# Shaping a helical minibinder against an SCP2 domain

A methionine, flanked by leucines on a helix, marks this binding site on an SCP2 sterol-binding domain-containing protein from Pseudomonadota. The site is largely hydrophobic, but it also offers an arginine and an aspartate.

Target sequence: MSPRELLHQLPSVFNKVAAGPLRCTIQFIASESAYVTVADGTCTVCDGTAPDADLVVTLSDKYLVELLKGKLNPAIGLMLRKLKAEGNLDLGMSLTSLFDFSKL

Starting binder, with 89 residues and two helices: NEIEEIEDEIEEVAEIKKNIKLVRRSQNRLESRFIKSIRKKNGGKLSKSDIETLQYFKEMKGKPNKFEKKAKKDYKKLRKKLRKAKKRQ

The two are predicted to dock like this:
């Protein structure tokens, strides 16, 4: 399954309670790009580039699959340079509370 | 070219050094958030990757921090390599 297809499954594993009133857009850049928007207790995913993402995460397809399957912690990925992150880094560190990667 | 390749490697290690400091600065908060997330999802059951992540957080608390020490060593080595490469031109 491609990383893009996995990204589009994020709404199915979204933790509405953990998100609370959070409003954000997270851009993922890999071989194919998509962005995730969280607002009003919902999560949506669109292909391409967001106009004003709060966080931009850049990584290889391999590491994106590992991230989405819960095999790579975002903070550790950043430290080991398996991913690059620009913007709201706390949002990046919160990915594992916003989404249940064990179900992907 | 050799010099450009070495300079690119130096920039990579500099970025690693920066990222280690960022994570270390926030490590207690990051570890606490991680522990909360695994408690909520799996009833506290730890996967292999969860255990590895906890180990990384534990190792970051070390004095000296082993990741920081390695990055400093790599940086110094690359700077020396660059100096030698420039003298050959």
């Amino acid at each position: 399954m491609s990383p893009r297809e996995l990204l589009h499954q994020l709404p199915s594993v979204f933790n509405k309670v953990a998100a609370g009133p959070l409003r954000c857009t997270i851009q993922f850049i890999a071989s194919e790009s998509a962005y995730v928007t969280v607002a009003d207790g919902t999560c949506t995913v669109c292909d391409g580039t967001a106009p004003d993402a709060d966080l931009v995460v850049t990584l290889s397809d391999k590491y994106l699959v590992e991230l989405l399957k819960g095999k790579l912690n975002p903070a550790i990925g950043l430290m080991l340079r398996k991913l690059k992150a620009e913007g709201n880094l706390d949002l990046g560190m919160s990915l594992t509370s916003l989404f249940d990667f064990s179900k992907l | 070219n050799e010099i450009e390749e070495i300079e690119d490697e130096i920039e990579e290690v500099a970025e690693i050094k920066k990222n280690i400091k960022l994570v270390r600065r926030s490590q207690n908060r990051l570890e606490s958030r991680f522990i909360k997330s695994i408690r909520k999802k799996n009833g506290g059951k730890l996967s292999k990757s969860d255990i590895e992540t906890l180990q990384y957080f534990k190792e970051m608390k070390g004095k000296p921090n082993k990741f920081e020490k390695k990055a400093k060593k790599d940086y110094k080595k690359l700077r020396k390599k660059l100096r030698k490469a420039k003298k050959r031109q």

Every structure and binding outcome here is computed, not measured. Each round edits the incumbent, the best design so far, and is judged against it. Residues belong to the binder unless marked as the target's.

## Round 1: isoleucine in place of Lys66, asparagine in place of Asp74

Claim: this variant is predicted to bind better than the starting design. Agree or disagree?

Prediction: Disagree; it binds far worse. Neither original residue holds a steady contact, and the variant cannot be placed reliably, so contacts offer no explanation. The starting design stays.

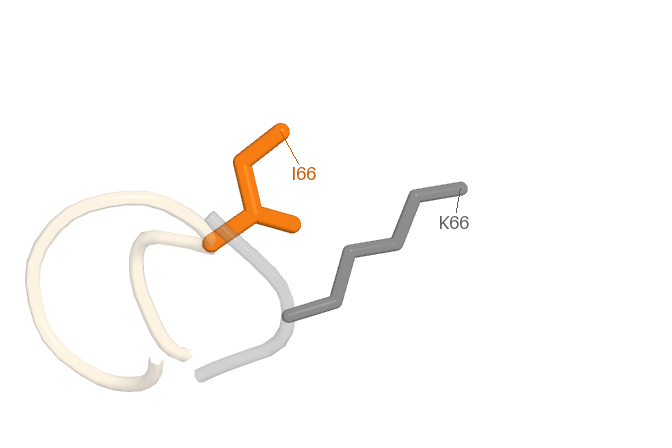
Isoleucine in place of Lys66, with no target residue nearby; close-ups show old side chains gray, new ones orange and target residues blue. Only one of the repeated predictions is pictured each time, with dashes for its possible hydrogen bonds; some don't hold up in repeat predictions, and the text doesn't count them.

## Round 2: asparagine in place of Lys41, lysine in place of Arg83

A basic question: what do these edits do to predicted affinity?

Prediction: They reduce it, and both are dropped. Lys41 in the loop and Arg83 on helix 2 have no lasting hold on the target. With the variant's pose uncertain, the cause remains open.

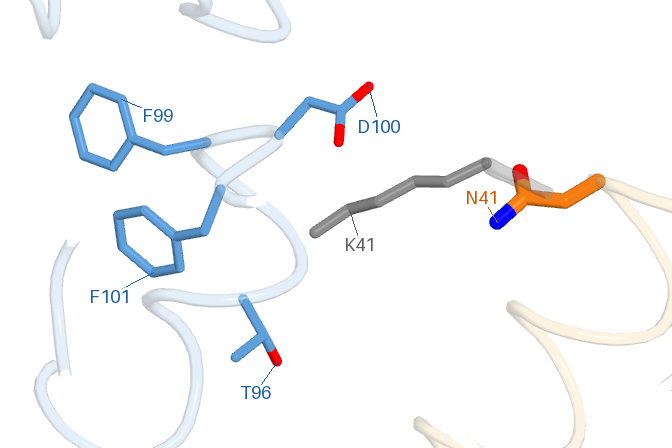
Asparagine in place of Lys41, overlaid on the earlier pose, with target Thr96, Phe99, Asp100 and Phe101.

## Round 3: phenylalanine in place of Tyr56

What is your best estimate: does removing this hydroxyl strengthen, weaken or preserve binding?

Prediction: It strengthens binding greatly, giving a new incumbent. Tyr56, on helix 2, rests against target Ile76 and Leu80, whereas phenylalanine, in a shifted pose, only grazes target Asn73 and Met93.

On helix 1, Val23 gains target Leu78, Ser26 hydrogen-bonds to target Asp90, and Leu30 settles against that same aspartate. Thr53 loses target Asn73, and Met60 loses target Met79. The benefit probably comes from reseating the binder, since the ring itself touches so little.

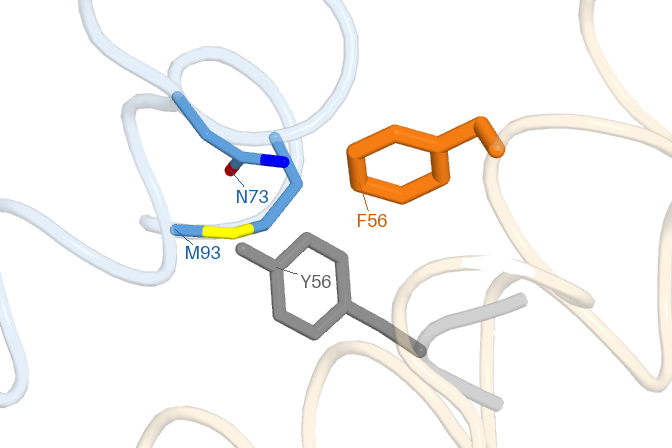
Phenylalanine in place of Tyr56, the old binder overlaid on the new pose, with target Asn73 and Met93.

## Round 4: methionine in place of Leu30, tryptophan in place of Phe56

Should we expect a gain-of-binding variant?

Prediction: Yes, it gains binding, and both edits carry forward. The larger tryptophan ring packs against target Met93, which phenylalanine only brushed. Met30 just reaches that residue, where Leu30 lay against both it and target Asp90. Aromatic rings suit methionine's polarizable sulfur, which may help, but neither edit is tested alone.

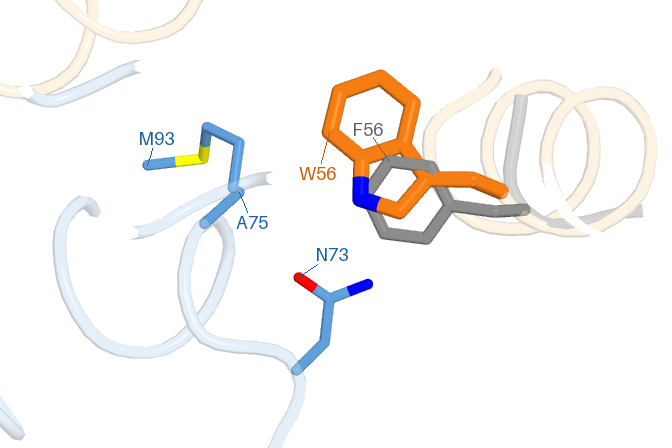
Tryptophan in place of Phe56, with target Asn73, Ala75 and Met93.

## Round 5: tyrosine in place of both Glu12 and Leu22, threonine in place of Glu59

How would these edits change the modelled interaction?

Prediction: They would weaken it sharply, so the incumbent stays. Glu12 leans on target Arg81, Leu22 meets target Leu89, and Glu59 hydrogen-bonds to target Asn73. Disturbing any of these could matter, but no dependable pose emerges to show which.

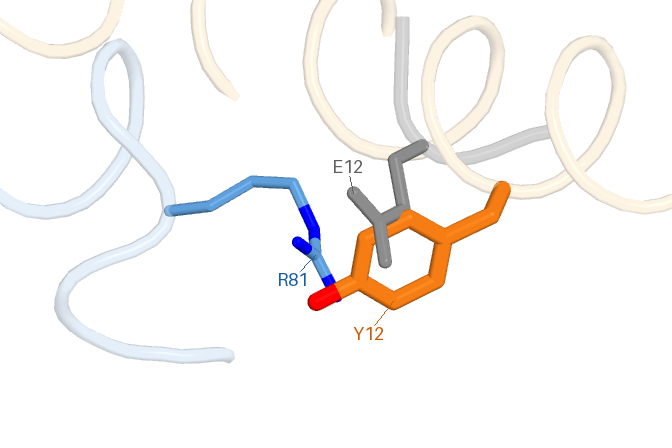
Tyrosine in place of Glu12, overlaid on the earlier pose, with target Arg81.

## Round 6: aspartate in place of Glu15

Claim: the shorter acid makes a better predicted binder. Agree or disagree?

Prediction: Disagree; it is about equal, and Glu15 stays. On helix 1, glutamate both packs against target Arg81 and forms a salt bridge with it. Aspartate keeps only the bridge, suggesting that charge matters more here than length.

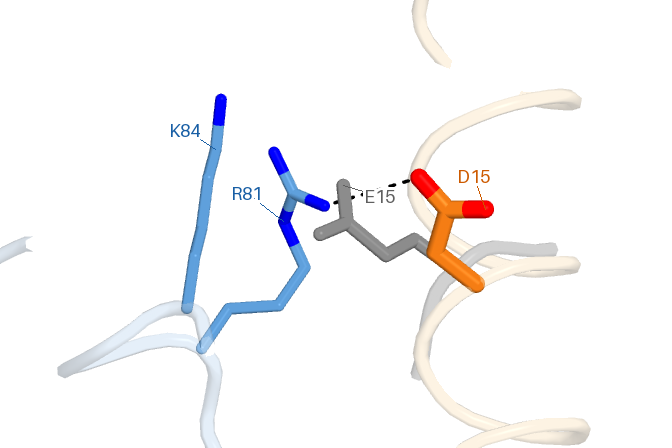
Aspartate in place of Glu15, with target Arg81 and Lys84.

## Round 7: tryptophan in place of Glu15, tyrosine in place of both Arg29 and Trp56

What, simply put, do these aromatics do to predicted affinity?

Prediction: They reduce it severely and are discarded. The edits remove the charges that pair Glu15 with target Arg81 and Arg29 with target Asp90, and change the ring against target Met93. Lost salt bridges are a plausible cause, though the variant's placement is unresolved.

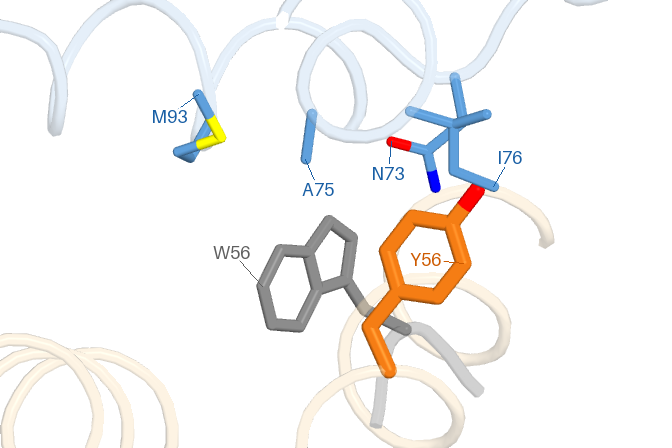
Tyrosine in place of Trp56, overlaid on the earlier pose, with target Asn73, Ala75, Ile76 and Met93.

## Round 8: phenylalanine in place of Trp56, alanine in place of Lys69

By your estimate, is binding strengthened, weakened or preserved?

Prediction: Greatly weakened, so the incumbent holds. Phenylalanine lacks tryptophan's contact with target Met93, although Met30 takes that up. Glu59 lets go of target Asn73, and Met60 of target Ala75. Position 69 has no stable contact either way. The smaller ring may loosen helix 2, but alanine could also contribute.

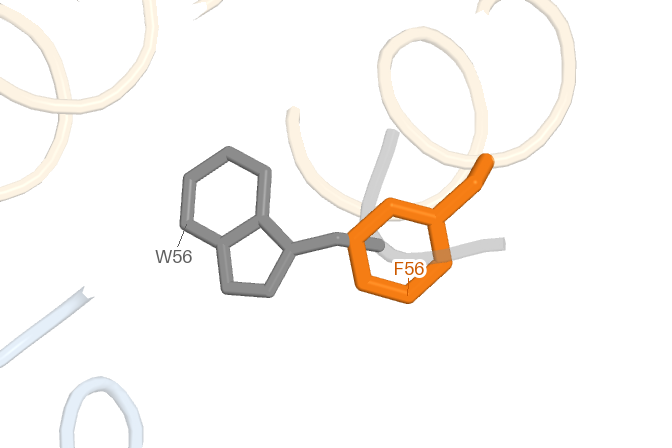
Phenylalanine in place of Trp56, the old binder overlaid on the new pose, with no target residue nearby.

## Round 9: glutamine in place of Ile16, threonine in place of Arg29, isoleucine in place of Pro64

Should this count as a predicted gain of binding?

Prediction: No, it loses binding heavily and is dropped. Gln16 still lies against target Arg81 and adds a hydrogen bond to the backbone of target Met79, a residue that Ile64 contacts as proline did. However, Thr29 gives up the salt bridge to target Asp90, Arg33 loses its own, and target Arg81 loses Glu15's bridge and Glu12's packing. Those losses likely outweigh the new bond.

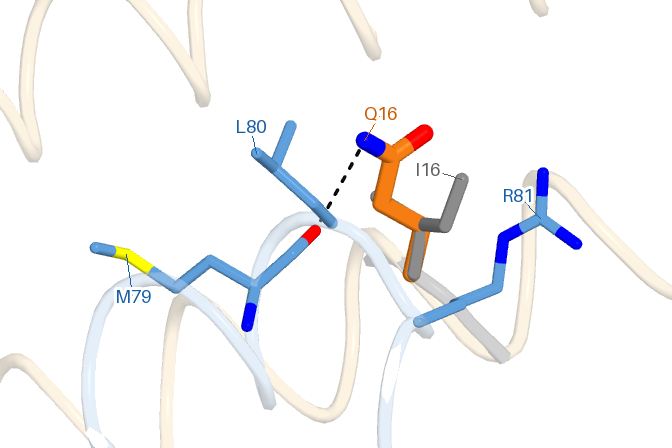
Glutamine in place of Ile16, with target Met79, Leu80 and Arg81.

## Round 10: leucine in place of Gln27, aspartate in place of Thr53

How would the computed interaction respond?

Prediction: It would weaken, and neither edit stays. Neither position steadily touches the target, before or after, so the effect seems indirect. Met30 gains packing against target Asp90 and Met93, while Val23 loses target Ala75 and Glu59 loses target Asn73.

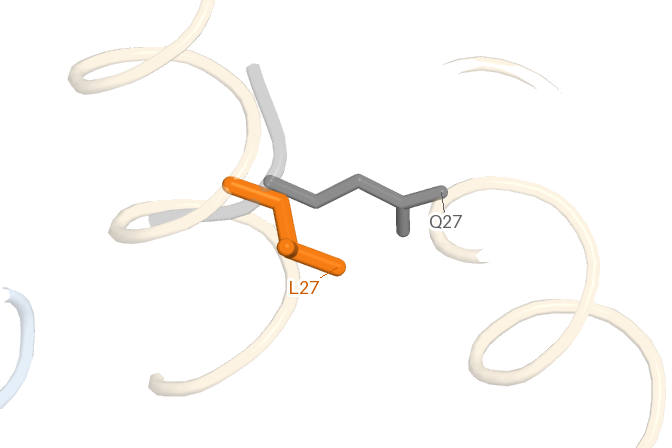
Leucine in place of Gln27, with no target residue nearby.

## Round 11: glutamate in place of both Leu22 and Lys63, lysine in place of Arg29

Claim: this variant beats the incumbent in predicted binding. Agree or disagree?

Prediction: Disagree; it binds far worse and is set aside. In the incumbent, Leu22 meets target Leu89, Arg29 pairs with target Asp90, and Lys63 skims target Ile76 and Met79. Acids are costly to bury against hydrophobic surfaces, but without a trustworthy pose that explanation is tentative.

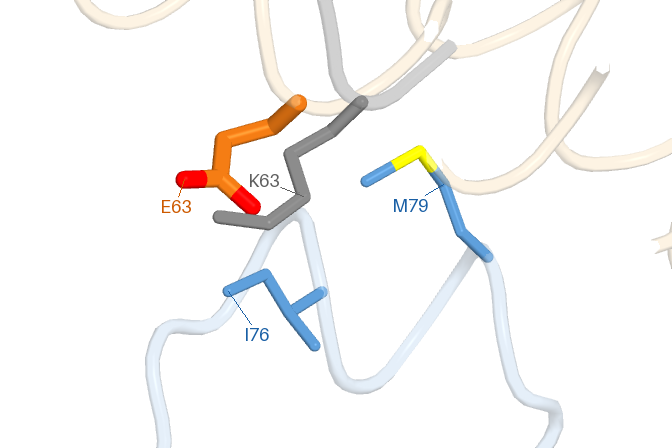
Glutamate in place of Lys63, with target Ile76 and Met79.

## Round 12: histidine in place of Asn19, lysine in place of Arg29, phenylalanine in place of Met30

Back to basics: what happens to predicted affinity?

Prediction: It falls steeply, leaving the incumbent in place. Asn19 sits against target Leu78 and hydrogen-bonds to its backbone, a geometry histidine may not reproduce. But Arg29's bridge to target Asp90 and Met30's light touch on target Met93 are also at stake, and the new contacts cannot be read reliably.

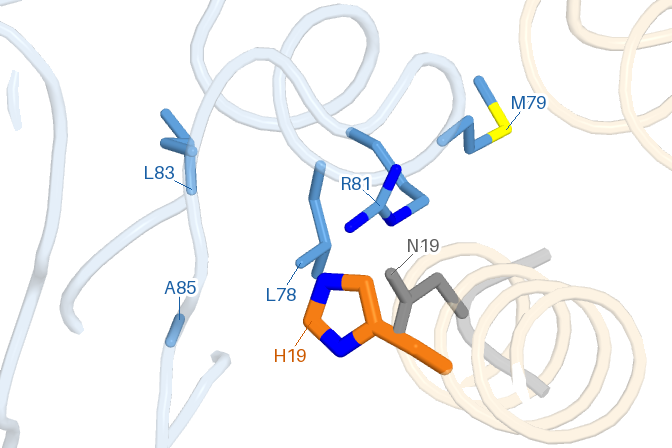
Histidine in place of Asn19, overlaid on the earlier pose, with target Leu78, Met79 and Arg81.

## Round 13: glutamine in place of Glu12, serine in place of Pro64, isoleucine in place of Phe67

Would you estimate stronger, weaker or unchanged binding?

Prediction: Stronger, and this becomes the incumbent. Gln12 keeps the packing against target Arg81. On helix 2, Ser64 only brushes target Met79, where proline packed, and Ile67 retains target Met79 and Leu80 but drops target Ile76.

Asn19 gains target Met79 and Met30 closes on target Met93, while Glu59 releases target Asn73 and Met60 eases off target Ala75. Helix 1 may sit better, but no single edit can take the credit.

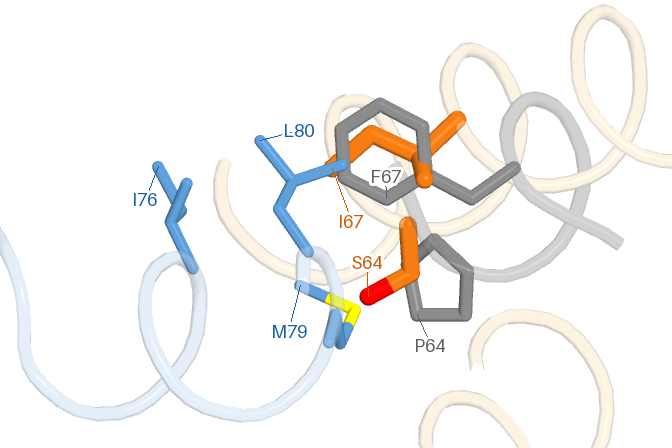
Isoleucine in place of Phe67 and serine in place of Pro64, with target Ile76, Met79 and Leu80.

## Round 14: asparagine in place of Met60

Is this a predicted gain-of-binding variant?

Prediction: No, binding is about the same, and Met60 stays. Methionine skims target Asn73, Ala75 and Ile76, and asparagine only the first. Gln27, Met30 and Ile67 gain target Met93, Asp90 and Ile76 respectively, while Asn19 loses packing against target Leu78. Position 60 appears peripheral.

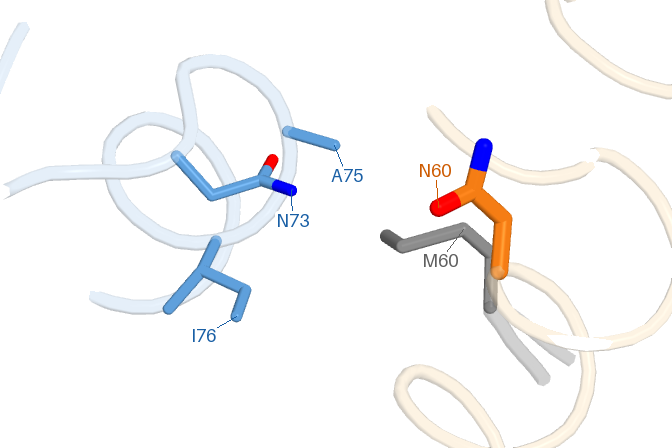
Asparagine in place of Met60, with target Asn73, Ala75 and Ile76.

## Round 15: lysine in place of Met30, phenylalanine in place of Trp56, alanine in place of Lys69

How would this combination alter the modelled interaction?

Prediction: It would weaken it greatly, and it is rejected. Of these residues, only Met30 now has steady contact, with target Met93, and the variant finds no convincing pose. A charge may suit that spot poorly, yet the other two edits fare badly without it in round 8.

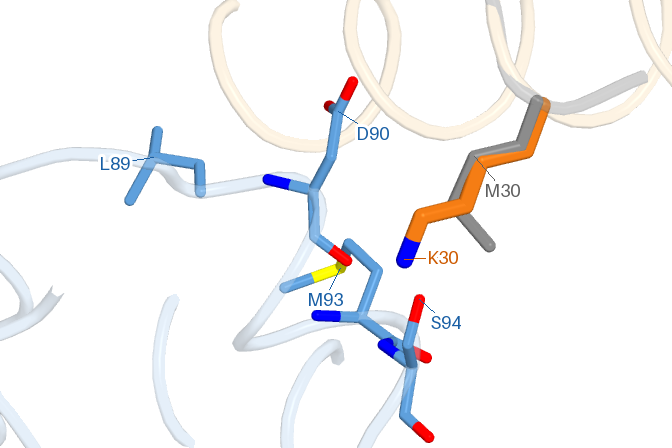
Lysine in place of Met30, overlaid on the earlier pose, with target Leu89, Asp90, Met93 and Ser94.

## Round 16: valine in place of both Ser26 and Gln27

Claim: the valines improve predicted binding. Agree or disagree?

Prediction: Disagree; it is about equal, so the incumbent remains. Val26 trades serine's hydrogen bond to target Asp90 for packing against target Leu89 and Asp90. Val27 loses faint contact with target Ala75 and Met93. Met30, Lys63 and Ser64 gain packing while Asn19 loses some, and the exchanges may cancel.

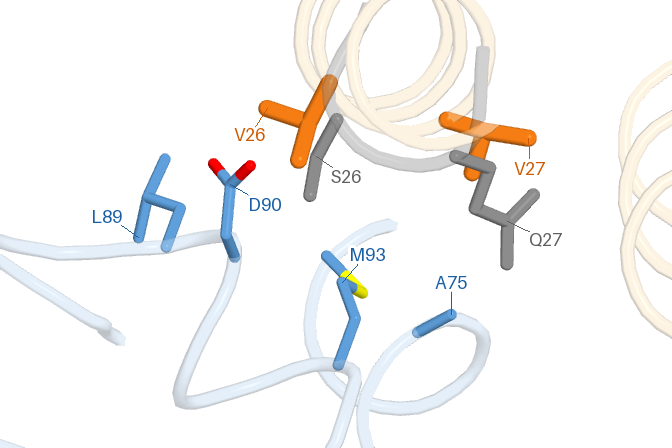
Valine in place of Ser26 and Gln27, with target Ala75, Leu89, Asp90 and Met93.

## Round 17: valine in place of both Glu15 and Ser64

What do these valines do to computed affinity?

Prediction: They reduce it and are dropped. Val64 sits more firmly on target Met79 than serine, and Ile67 gains target Ile76. Val15 still touches target Arg81 but cannot form a salt bridge. Since aspartate is tolerated there, the missing charge is the likelier cause.

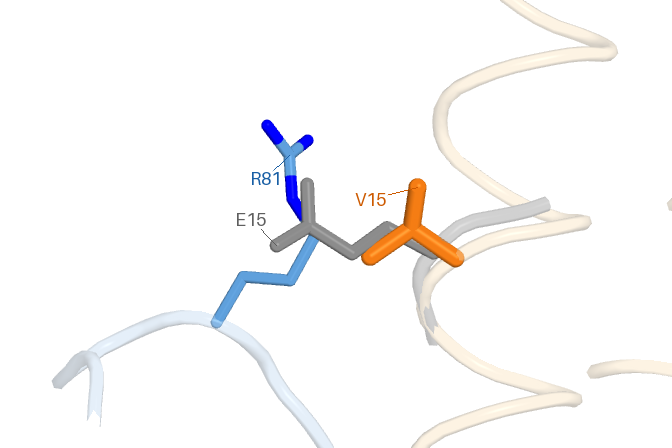
Valine in place of Glu15, with target Arg81.

## Round 18: histidine in place of Gln12, phenylalanine in place of Leu22

Your best estimate: do these rings strengthen, weaken or preserve binding?

Prediction: They weaken it drastically, and the incumbent stands. Gln12 contacts target Arg81 and Leu22 target Leu89; where their replacements sit is unclear. Every variant lacking Leu22 fares similarly, hinting at a snug fit, though each carries other edits.

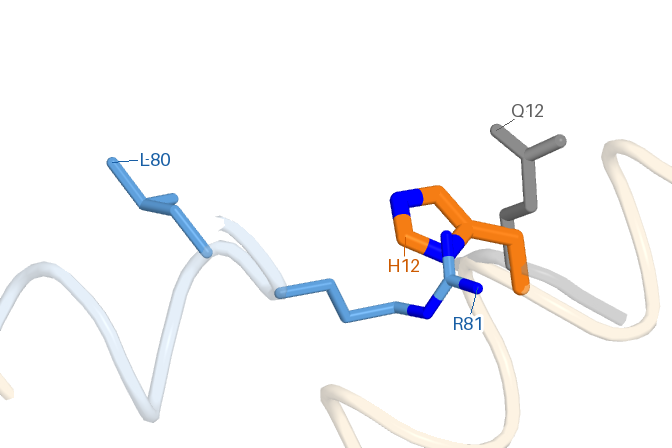
Histidine in place of Gln12, overlaid on the earlier pose, with target Leu80 and Arg81.

## Round 19: arginine in place of Gln12, lysine in place of Arg29

Should we expect this pair to gain binding?

Prediction: No, it loses binding and is not kept. Lys29 preserves the salt bridge to target Asp90 and adds packing there. Arg12 lies against target Arg81 as glutamine did, but brings like charges together, making repulsion the likelier explanation.

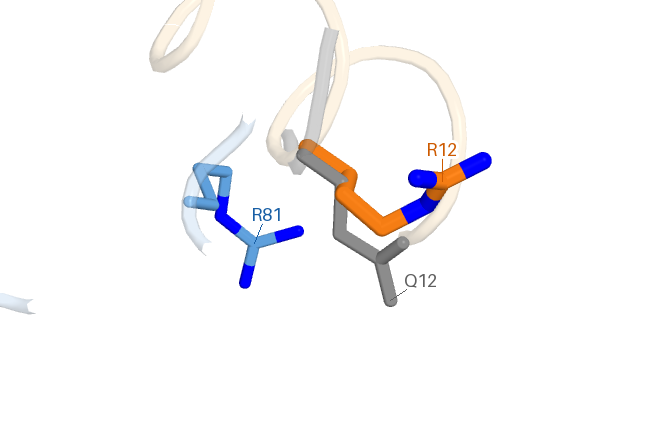
Arginine in place of Gln12, with target Arg81.

## What does this target want?

The best design comes from round 13 and is predicted to bind far better than the start, with a confidently modelled interface. It differs by Gln12, Met30, Trp56, Ser64 and Ile67.

Final sequence: NEIEEIEDEIEQVAEIKKNIKLVRRSQNRMESRFIKSIRKKNGGKLSKSDIETLQWFKEMKGKSNKIEKKAKKDYKKLRKKLRKAKKRQ

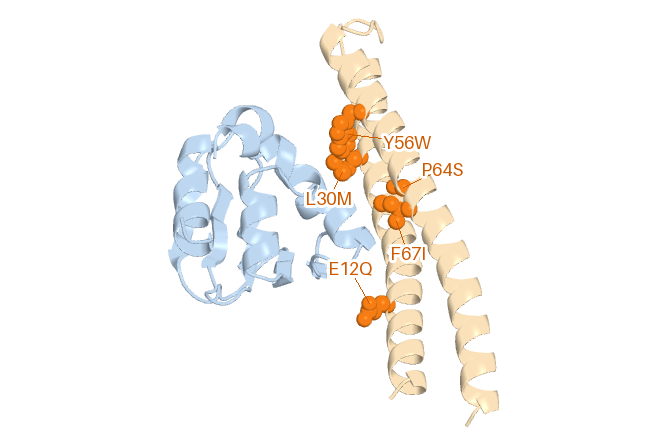
The final complex, target pale blue and binder pale orange, with side chains that differ from the start as orange spheres.

The predictions favor an interface carried mainly by helix 1. Hydrophobic Ile20, Leu22, Val23 and Met30, with Ile67 from helix 2, cover target Leu78, Met79, Leu80, Leu89 and Met93, while Asn19 hydrogen-bonds to the target's backbone. Around target Arg81, they favor an acid at 15, with uncharged Gln12 and Ile16 alongside. At target Asp90, they favor positive charges at 29 and 33, and accept serine or valine at 26. Tryptophan at 56 is worth keeping, although the final contacts do not explain why.

They discourage removing those salt bridges, placing a positive charge beside target Arg81, and putting rings or acids at 22. These warnings rest on combined edits, and even residues without steady target contacts cannot be assumed free to change.